Interviewer: How can a small helical binder grip a site where exposed leucines and a glycine-rich strand lie among charged side chains? The target is a bacterial DUF2141 domain-containing protein.

Its sequence: MVKPGNTNCAKAIGWALNGLALAGLLMAAPLQAQYKQKITNDMSRCRGDGPAVSVRVTGIKSGTGIVRAQIYRATKQDWLESGRWLYRIEQPAKAGTMTFCLPVPGPGNYAVAIRHDVNGNDKTDLTQDGGGASNNPAYTLFNLGKPSYTKTSFPVGKEVKSITINLHYM

The starting minibinder: GKSPAELIKEFENEKDPEKQIEILVKILKKYRGLTDEQADELRAALRKKKIGPKRLGKILMEIGFILSFSK

In silico complex, binder last:
Amino acid sequence: MVKPGNTNCAKAIGWALNGLALAGLLMAAPLQAQYKQKITNDMSRCRGDGPAVSVRVTGIKSGTGIVRAQIYRATKQDWLESGRWLYRIEQPAKAGTMTFCLPVPGPGNYAVAIRHDVNGNDKTDLTQDGGGASNNPAYTLFNLGKPSYTKTSFPVGKEVKSITINLHYM
Amino acid sequence: GKSPAELIKEFENEKDPEKQIEILVKILKKYRGLTDEQADELRAALRKKKIGPKRLGKILMEIGFILSFSK
């Protein structure tokens, strides 16, 4: 009994390749992309329709190191929690004023935190580093310097939202 | 251990600058993830300047904020 055109092994090889490609695509897609997205500072996102946040950062004391901007959903679960930032932009520091364009996944309430890492070593250097948050909240000993998301929250609609954050240093 | 409110009260009531720096370090290590290396650097910086209690309170708040979003 002659098998048509060869062996079932050749057909099985074809199916294995298709199965691997489909499984890889399904596992890579939408569930992993929401947090910890490191992006470039593409200002064209803030010249278009949005939604996005244009952040003017003022009070930058020196042009050394890196300024980091992070955007969060304005919730208790996410605000200033490890690994819960949506997007991060890092730029070489420029004294005075810098502008960051942070995308958002859609209309909603967000909060932004800024850090000036003066040594540029991605370690927190407490003696030189600066910081700031959306809405420029007053800091208190009651919260050990960590303002509530309710103080830092701002709404973003379908358009580009503009905010200003003033840095403060030790 | 002491609660956050109890440690903050202890910090506010301490008049000895050296003891107040140690309470500040204790609060930041326990509640803001200050490392031992960072604590040594911070002690050295704060002792060099002879900073009074009011300014140390402001410094605690500023450092607490910076540590909150480092990760």

Designer: It must cover greasy surfaces while accommodating their polar neighbors. All structures and binding changes here are predictions, not laboratory measurements. Mutations are always in the binder, and residues numbered above 71 are the target's.

Interviewer: What does the first trial, E12K+S68T, do?

Designer: E12, in helix 1, touches the target's L141, while S68, in helix 4, meets L80 and K146. The pair is computed to be about neutral, so the starting design stays. K12 still reaches L141, and T68 keeps only K146.

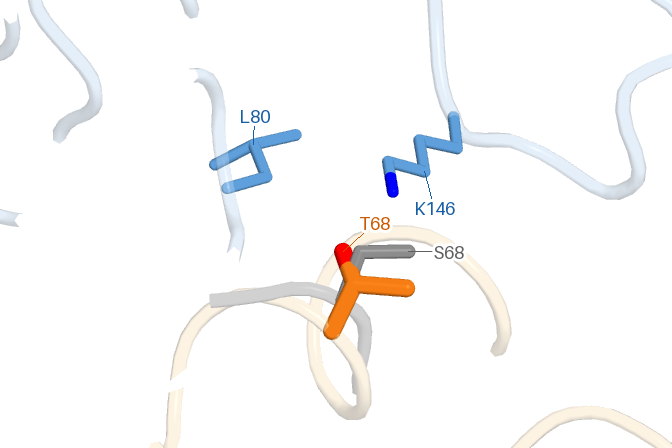
S68T beside L80 and K146, with the old side chain gray, the new orange and target residues blue. In every panel, a dashed line is a polar contact in that particular model; some don't hold up in repeat predictions, and the text doesn't count them.

Interviewer: And F65L+I66A?

Designer: In helix 4, F65 covers the G131–A133 strand, L80, Y139 and P147, while I66 lies against D129 and G130. This is computed to be unfavorable. Leucine loses A133, Y139 and P147, and alanine hardly reaches the target, suggesting unfilled space.

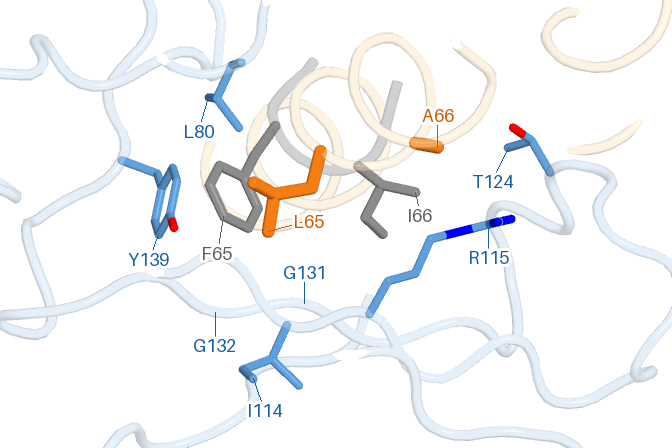
F65L+I66A near target L80, R115, G131 and Y139.

Interviewer: What about M61L+E62A+S70Y?

Designer: Along helix 4, M61 contacts the Y139–L141 loop, E62 meets Y169 and the M170 backbone, and S70 hydrogen-bonds to T124. The computed effect is unfavorable. L61 gains contacts and Y70 meets R115, but both hydrogen bonds disappear, possibly outweighing that.

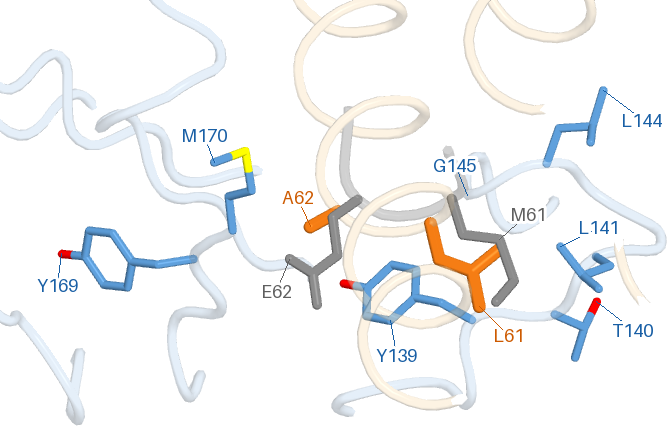
M61L+E62A with target Y139, L141, Y169 and M170.

Interviewer: How does F65L+S68D fare?

Designer: F65 spans the strand, with S68 beside L80 and K146. Replacing both is computed to be unfavorable. D68 keeps those neighbors, but L65 retains only G131 and G132, probably covering the flat backbone less well than a ring.

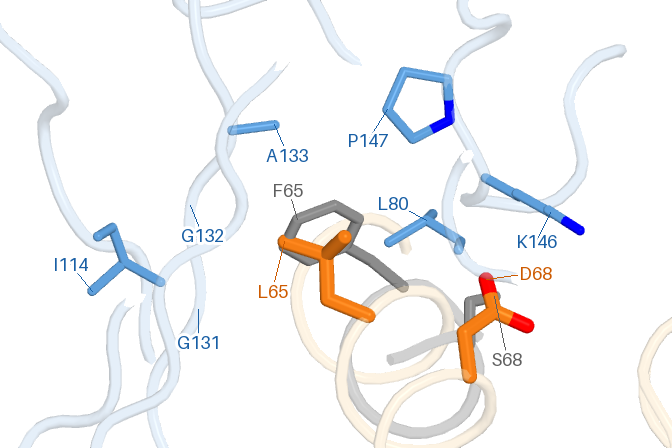
F65L+S68D among target L80, G131, G132 and K146.

Interviewer: And E12K+A45K+M61I?

Designer: E12 touches L141, A45 in helix 3 touches T127, and M61 rests on Y139–L141. Computed to be strongly favorable, this becomes the best design so far. K45 adds a hydrogen bond to T127, while K12 and I61 keep the same partners. That bond and a more rigid isoleucine may help, though their shares are unknown.

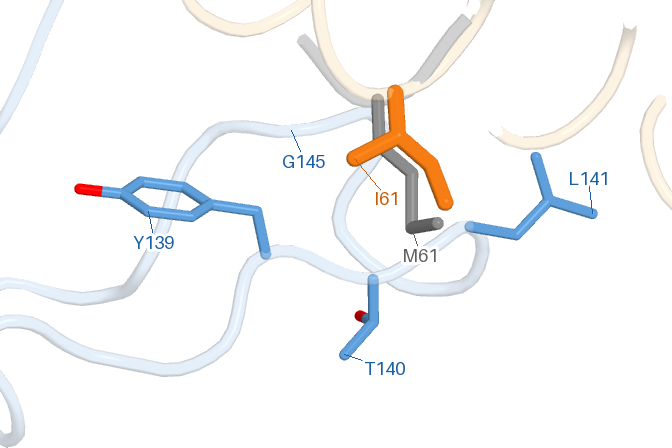
M61I against target Y139, T140 and L141.

Interviewer: From there, F65P+K71R?

Designer: F65 sits over the strand, and the terminal K71 grazes S82 and W85. The result is computed to be very unfavorable. R71's backbone bonds to W85, but P65 loses much of the ring's footprint and, lacking an amide hydrogen, probably disturbs the helix.

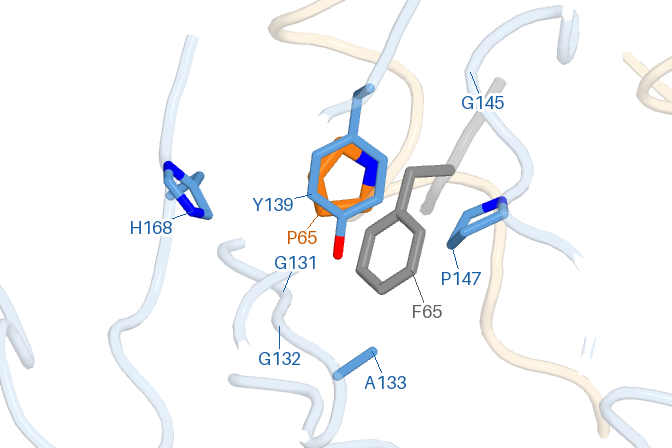
F65P near target G131, Y139 and H168.

Interviewer: What happens with P4K+E62A?

Designer: P4, in helix 1, has no lasting contact, and E62 leans on M170. These mutations are computed to be favorable and are kept. K4 reaches L144, perhaps extending the nonpolar contact with its hydrocarbon stem, while A62 still touches M170.

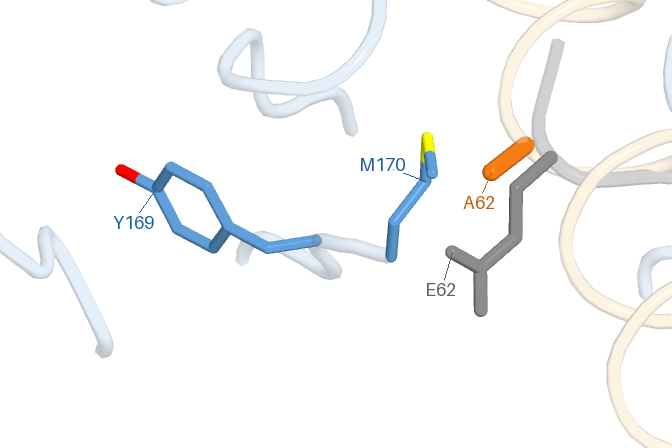
E62A beside target Y169 and M170.

Interviewer: And Q38I+A62M+S68T?

Designer: Q38, in helix 3, bonds to the K123 backbone, A62 touches M170, and S68 touches K146. Together they give a strongly unfavorable computed change. Contacts appear with L126, H168 and L80, respectively, but isoleucine cannot make glutamine's hydrogen bond, one possible cost.

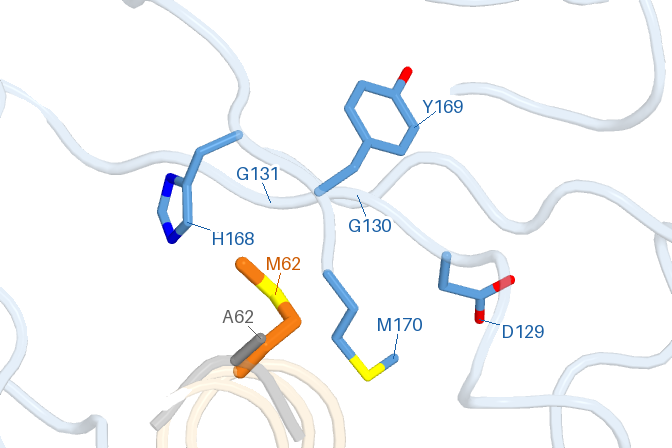
A62M with target H168 and M170.

Interviewer: What of Y31I+S68Y?

Designer: Y31, in helix 2, rests on L144, and S68 on K146. This trial is computed to be markedly unfavorable. Both partners remain, although binder R32 loses K146. The contacts offer little explanation.

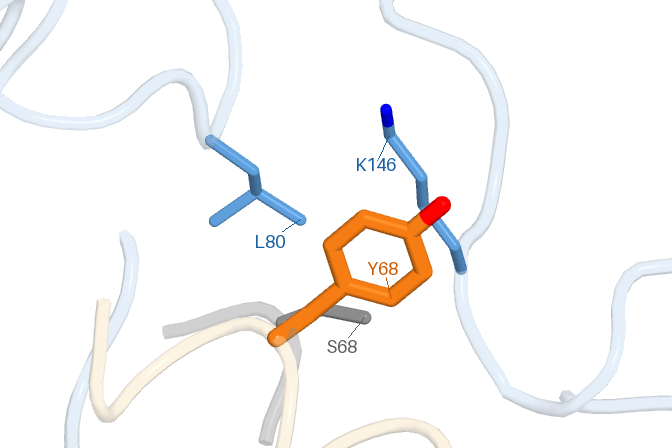
S68Y beside target L80 and K146.

Interviewer: Then S68Q+K71L?

Designer: S68 contacts K146, and K71's backbone bonds to W85. The pair is computed to be unfavorable. Q68 adds L80 and L71 meets S82, but the W85 bond and binder R32's contact with K146 vanish, which may matter more.

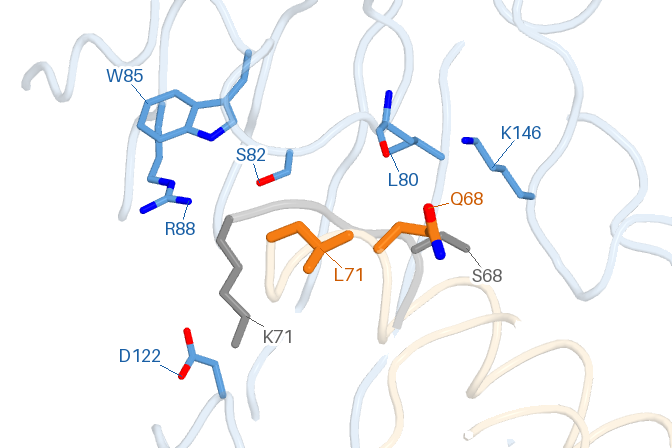
S68Q+K71L near target L80, S82, W85 and K146.

Interviewer: How about G57I+F69V?

Designer: In helix 4, G57 only brushes L141, while F69 presses on the target's R68, Q70 and A113–R115. The combination is computed to be favorable and carries forward. I57 settles against L141, V69 meets L80, A113 and R115, and binder S70 gains a hydrogen bond to R115. Added hydrophobic cover, an easier fit for the helix end, or both could be responsible.

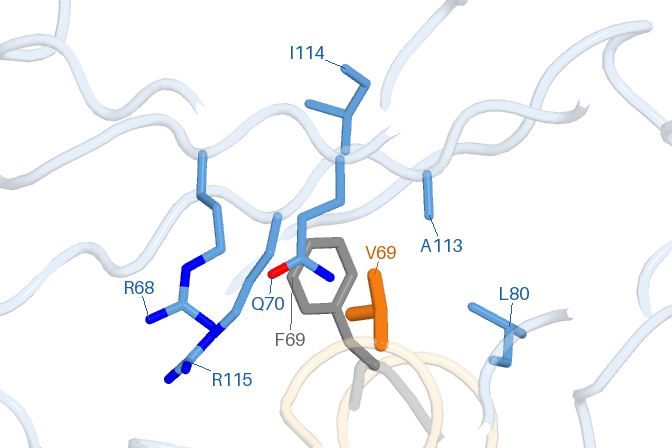
F69V among target R68, Q70, L80, A113 and R115.

Interviewer: And I61W+S68V?

Designer: I61 lies along Y139–L141, and S68 against K146. Here the computed outcome is sharply unfavorable. V68 adds L80, and W61 bonds to N143 but leaves L141, suggesting that the large ring fits this loop poorly.

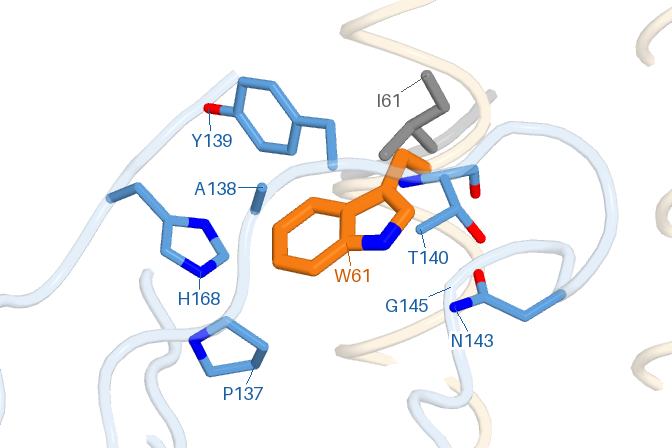
I61W with target Y139, T140 and N143.

Interviewer: What does K45A+S68A+V69F do?

Designer: K45 bonds to T127, S68 touches K146, and V69 contacts L80, A113 and R115. It is computed to be unfavorable. A68 keeps K146, but A45 loses T127. F69 reaches A133 as binder F65 loses it, so the rings may compete.

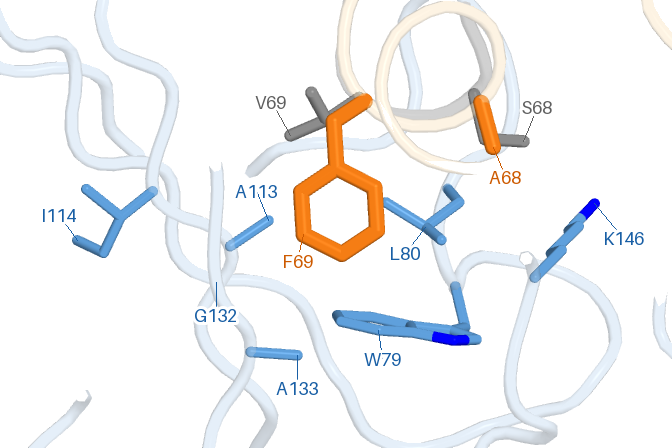
S68A+V69F near target L80, A113, A133 and K146.

Interviewer: And A62P+F65W+L67I?

Designer: These helix 4 residues touch M170, the glycine-rich strand and L126, respectively. Changing them is computed to be highly unfavorable. Those contacts persist and W65 adds L80 and H168, but binder I57 loses L141. Proline or the bigger ring may shift the helix.

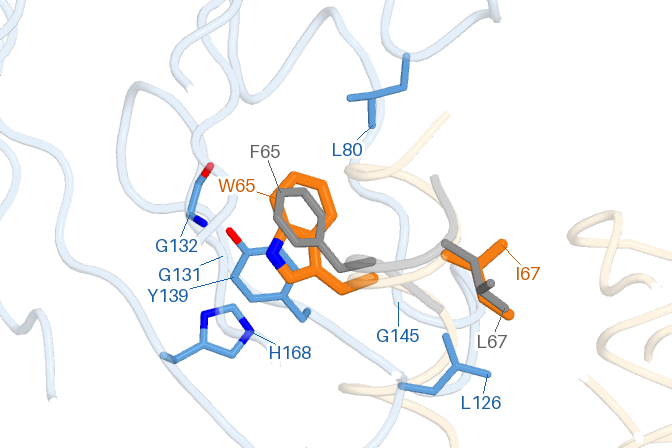
F65W+L67I among target L80, L126, G131 and H168.

Interviewer: What about V69F+K71R?

Designer: V69 touches L80, A113 and R115, and K71 rests on S82 near the similarly charged K146. The computed effect is very unfavorable. R71 keeps S82 and F69 adds I114 and G131, yet binder I57 and S70 lose packing against L141 and R115. Perhaps the extra bulk displaces them.

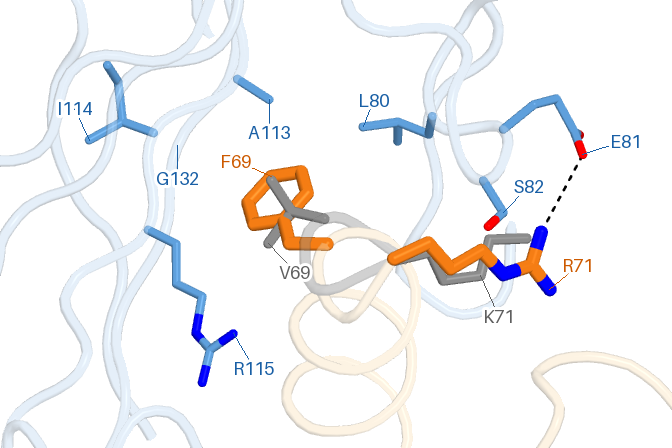
V69F+K71R with target L80, S82, A113 and R115.

Interviewer: And I57Y+I66M+V69F?

Designer: I57 covers L141, I66 meets D129 and G130, and V69 touches L80, A113 and R115. Enlarging all three is computed to be strongly unfavorable. Y57 keeps L141 and M66 adds T124, but F69 loses L80 and binder R32 loses its bond to N143. Crowding is plausible.

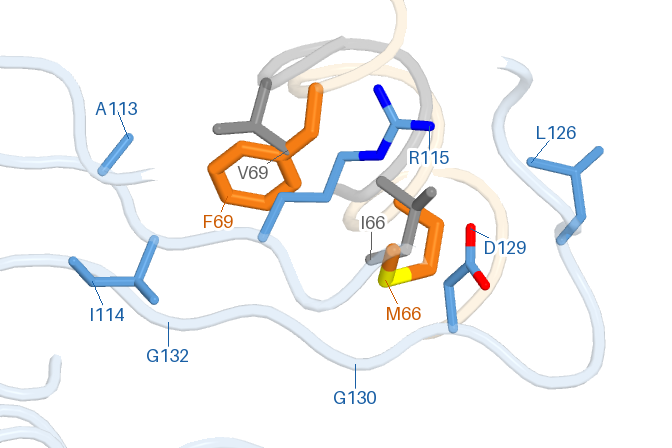
I66M+V69F near target A113, R115, D129 and G130.

Interviewer: How does R32Y+I66R+K71A turn out?

Designer: R32, in helix 2, bonds to the N143 and L144 backbones, I66 touches D129 and G130, and K71 touches S82. The set is computed to be highly unfavorable, although R66 forms salt bridges with D117 and D129 and A71's backbone bonds to W85. R66 also approaches the positive R115, and Y32 loses N143; either could offset those gains.

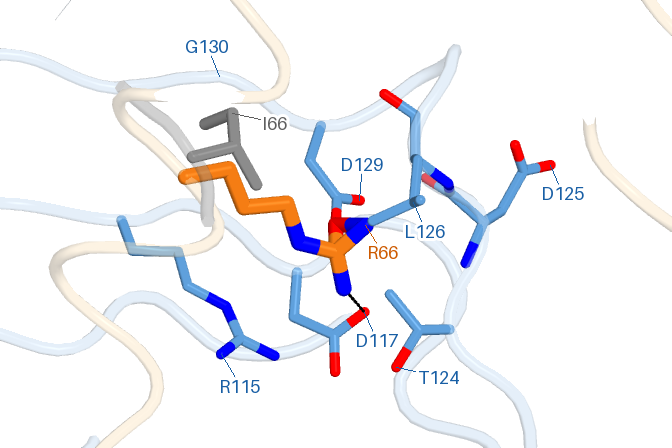
I66R among target R115, D117 and D129.

Interviewer: And K12F+I61M?

Designer: K12 and I61 both contact L141, with I61 also on Y139 and T140. This is computed to be markedly unfavorable. F12 scarcely reaches L141 and M61 trades Y139 for G145, probably loosening the hold on this loop.

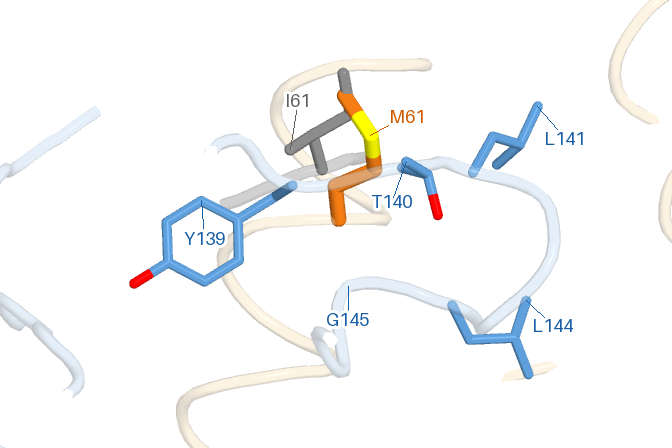
I61M beside target Y139, L141 and G145.

Interviewer: Which design is best overall?

Designer: The one carrying P4K+E12K+A45K+G57I+M61I+E62A+F69V, computed to be far more favorable than the start, with a confidently predicted interface.

Its sequence: GKSKAELIKEFKNEKDPEKQIEILVKILKKYRGLTDEQADELRAKLRKKKIGPKRLIKILIAIGFILSVSK

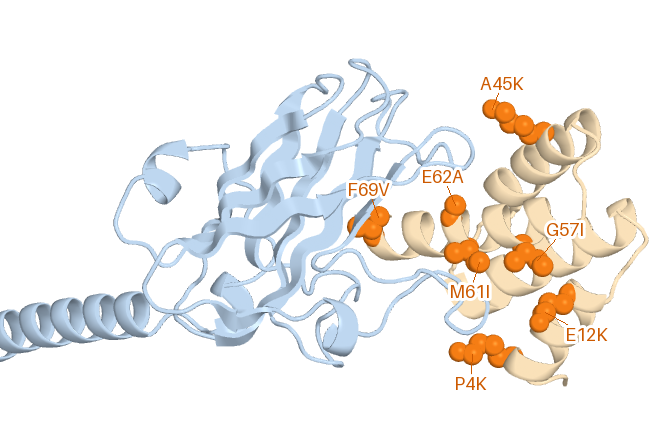
The final complex, with the target pale blue, the binder pale orange and mutated side chains as orange spheres.

Interviewer: So what does this target want from a binder?

Designer: The predictions favor a hydrophobic helix 4 with carefully sized side chains: phenylalanine at 65 over the glycine-rich strand, isoleucines at 57 and 61 against L141, isoleucine at 66, and compact residues at 62, 68 and 69. Around it, they favor binder K4 and Y31 covering L144, with R32 and K45 donating hydrogen bonds to the target's loops.

They disfavor designs with proline inside helix 4, tryptophan at 61 or 65, or phenylalanine restored at 69. Because the mutations come in groups, these individual preferences remain inferences. Above all, the predictions favor adding contacts without giving up existing packing and hydrogen bonds.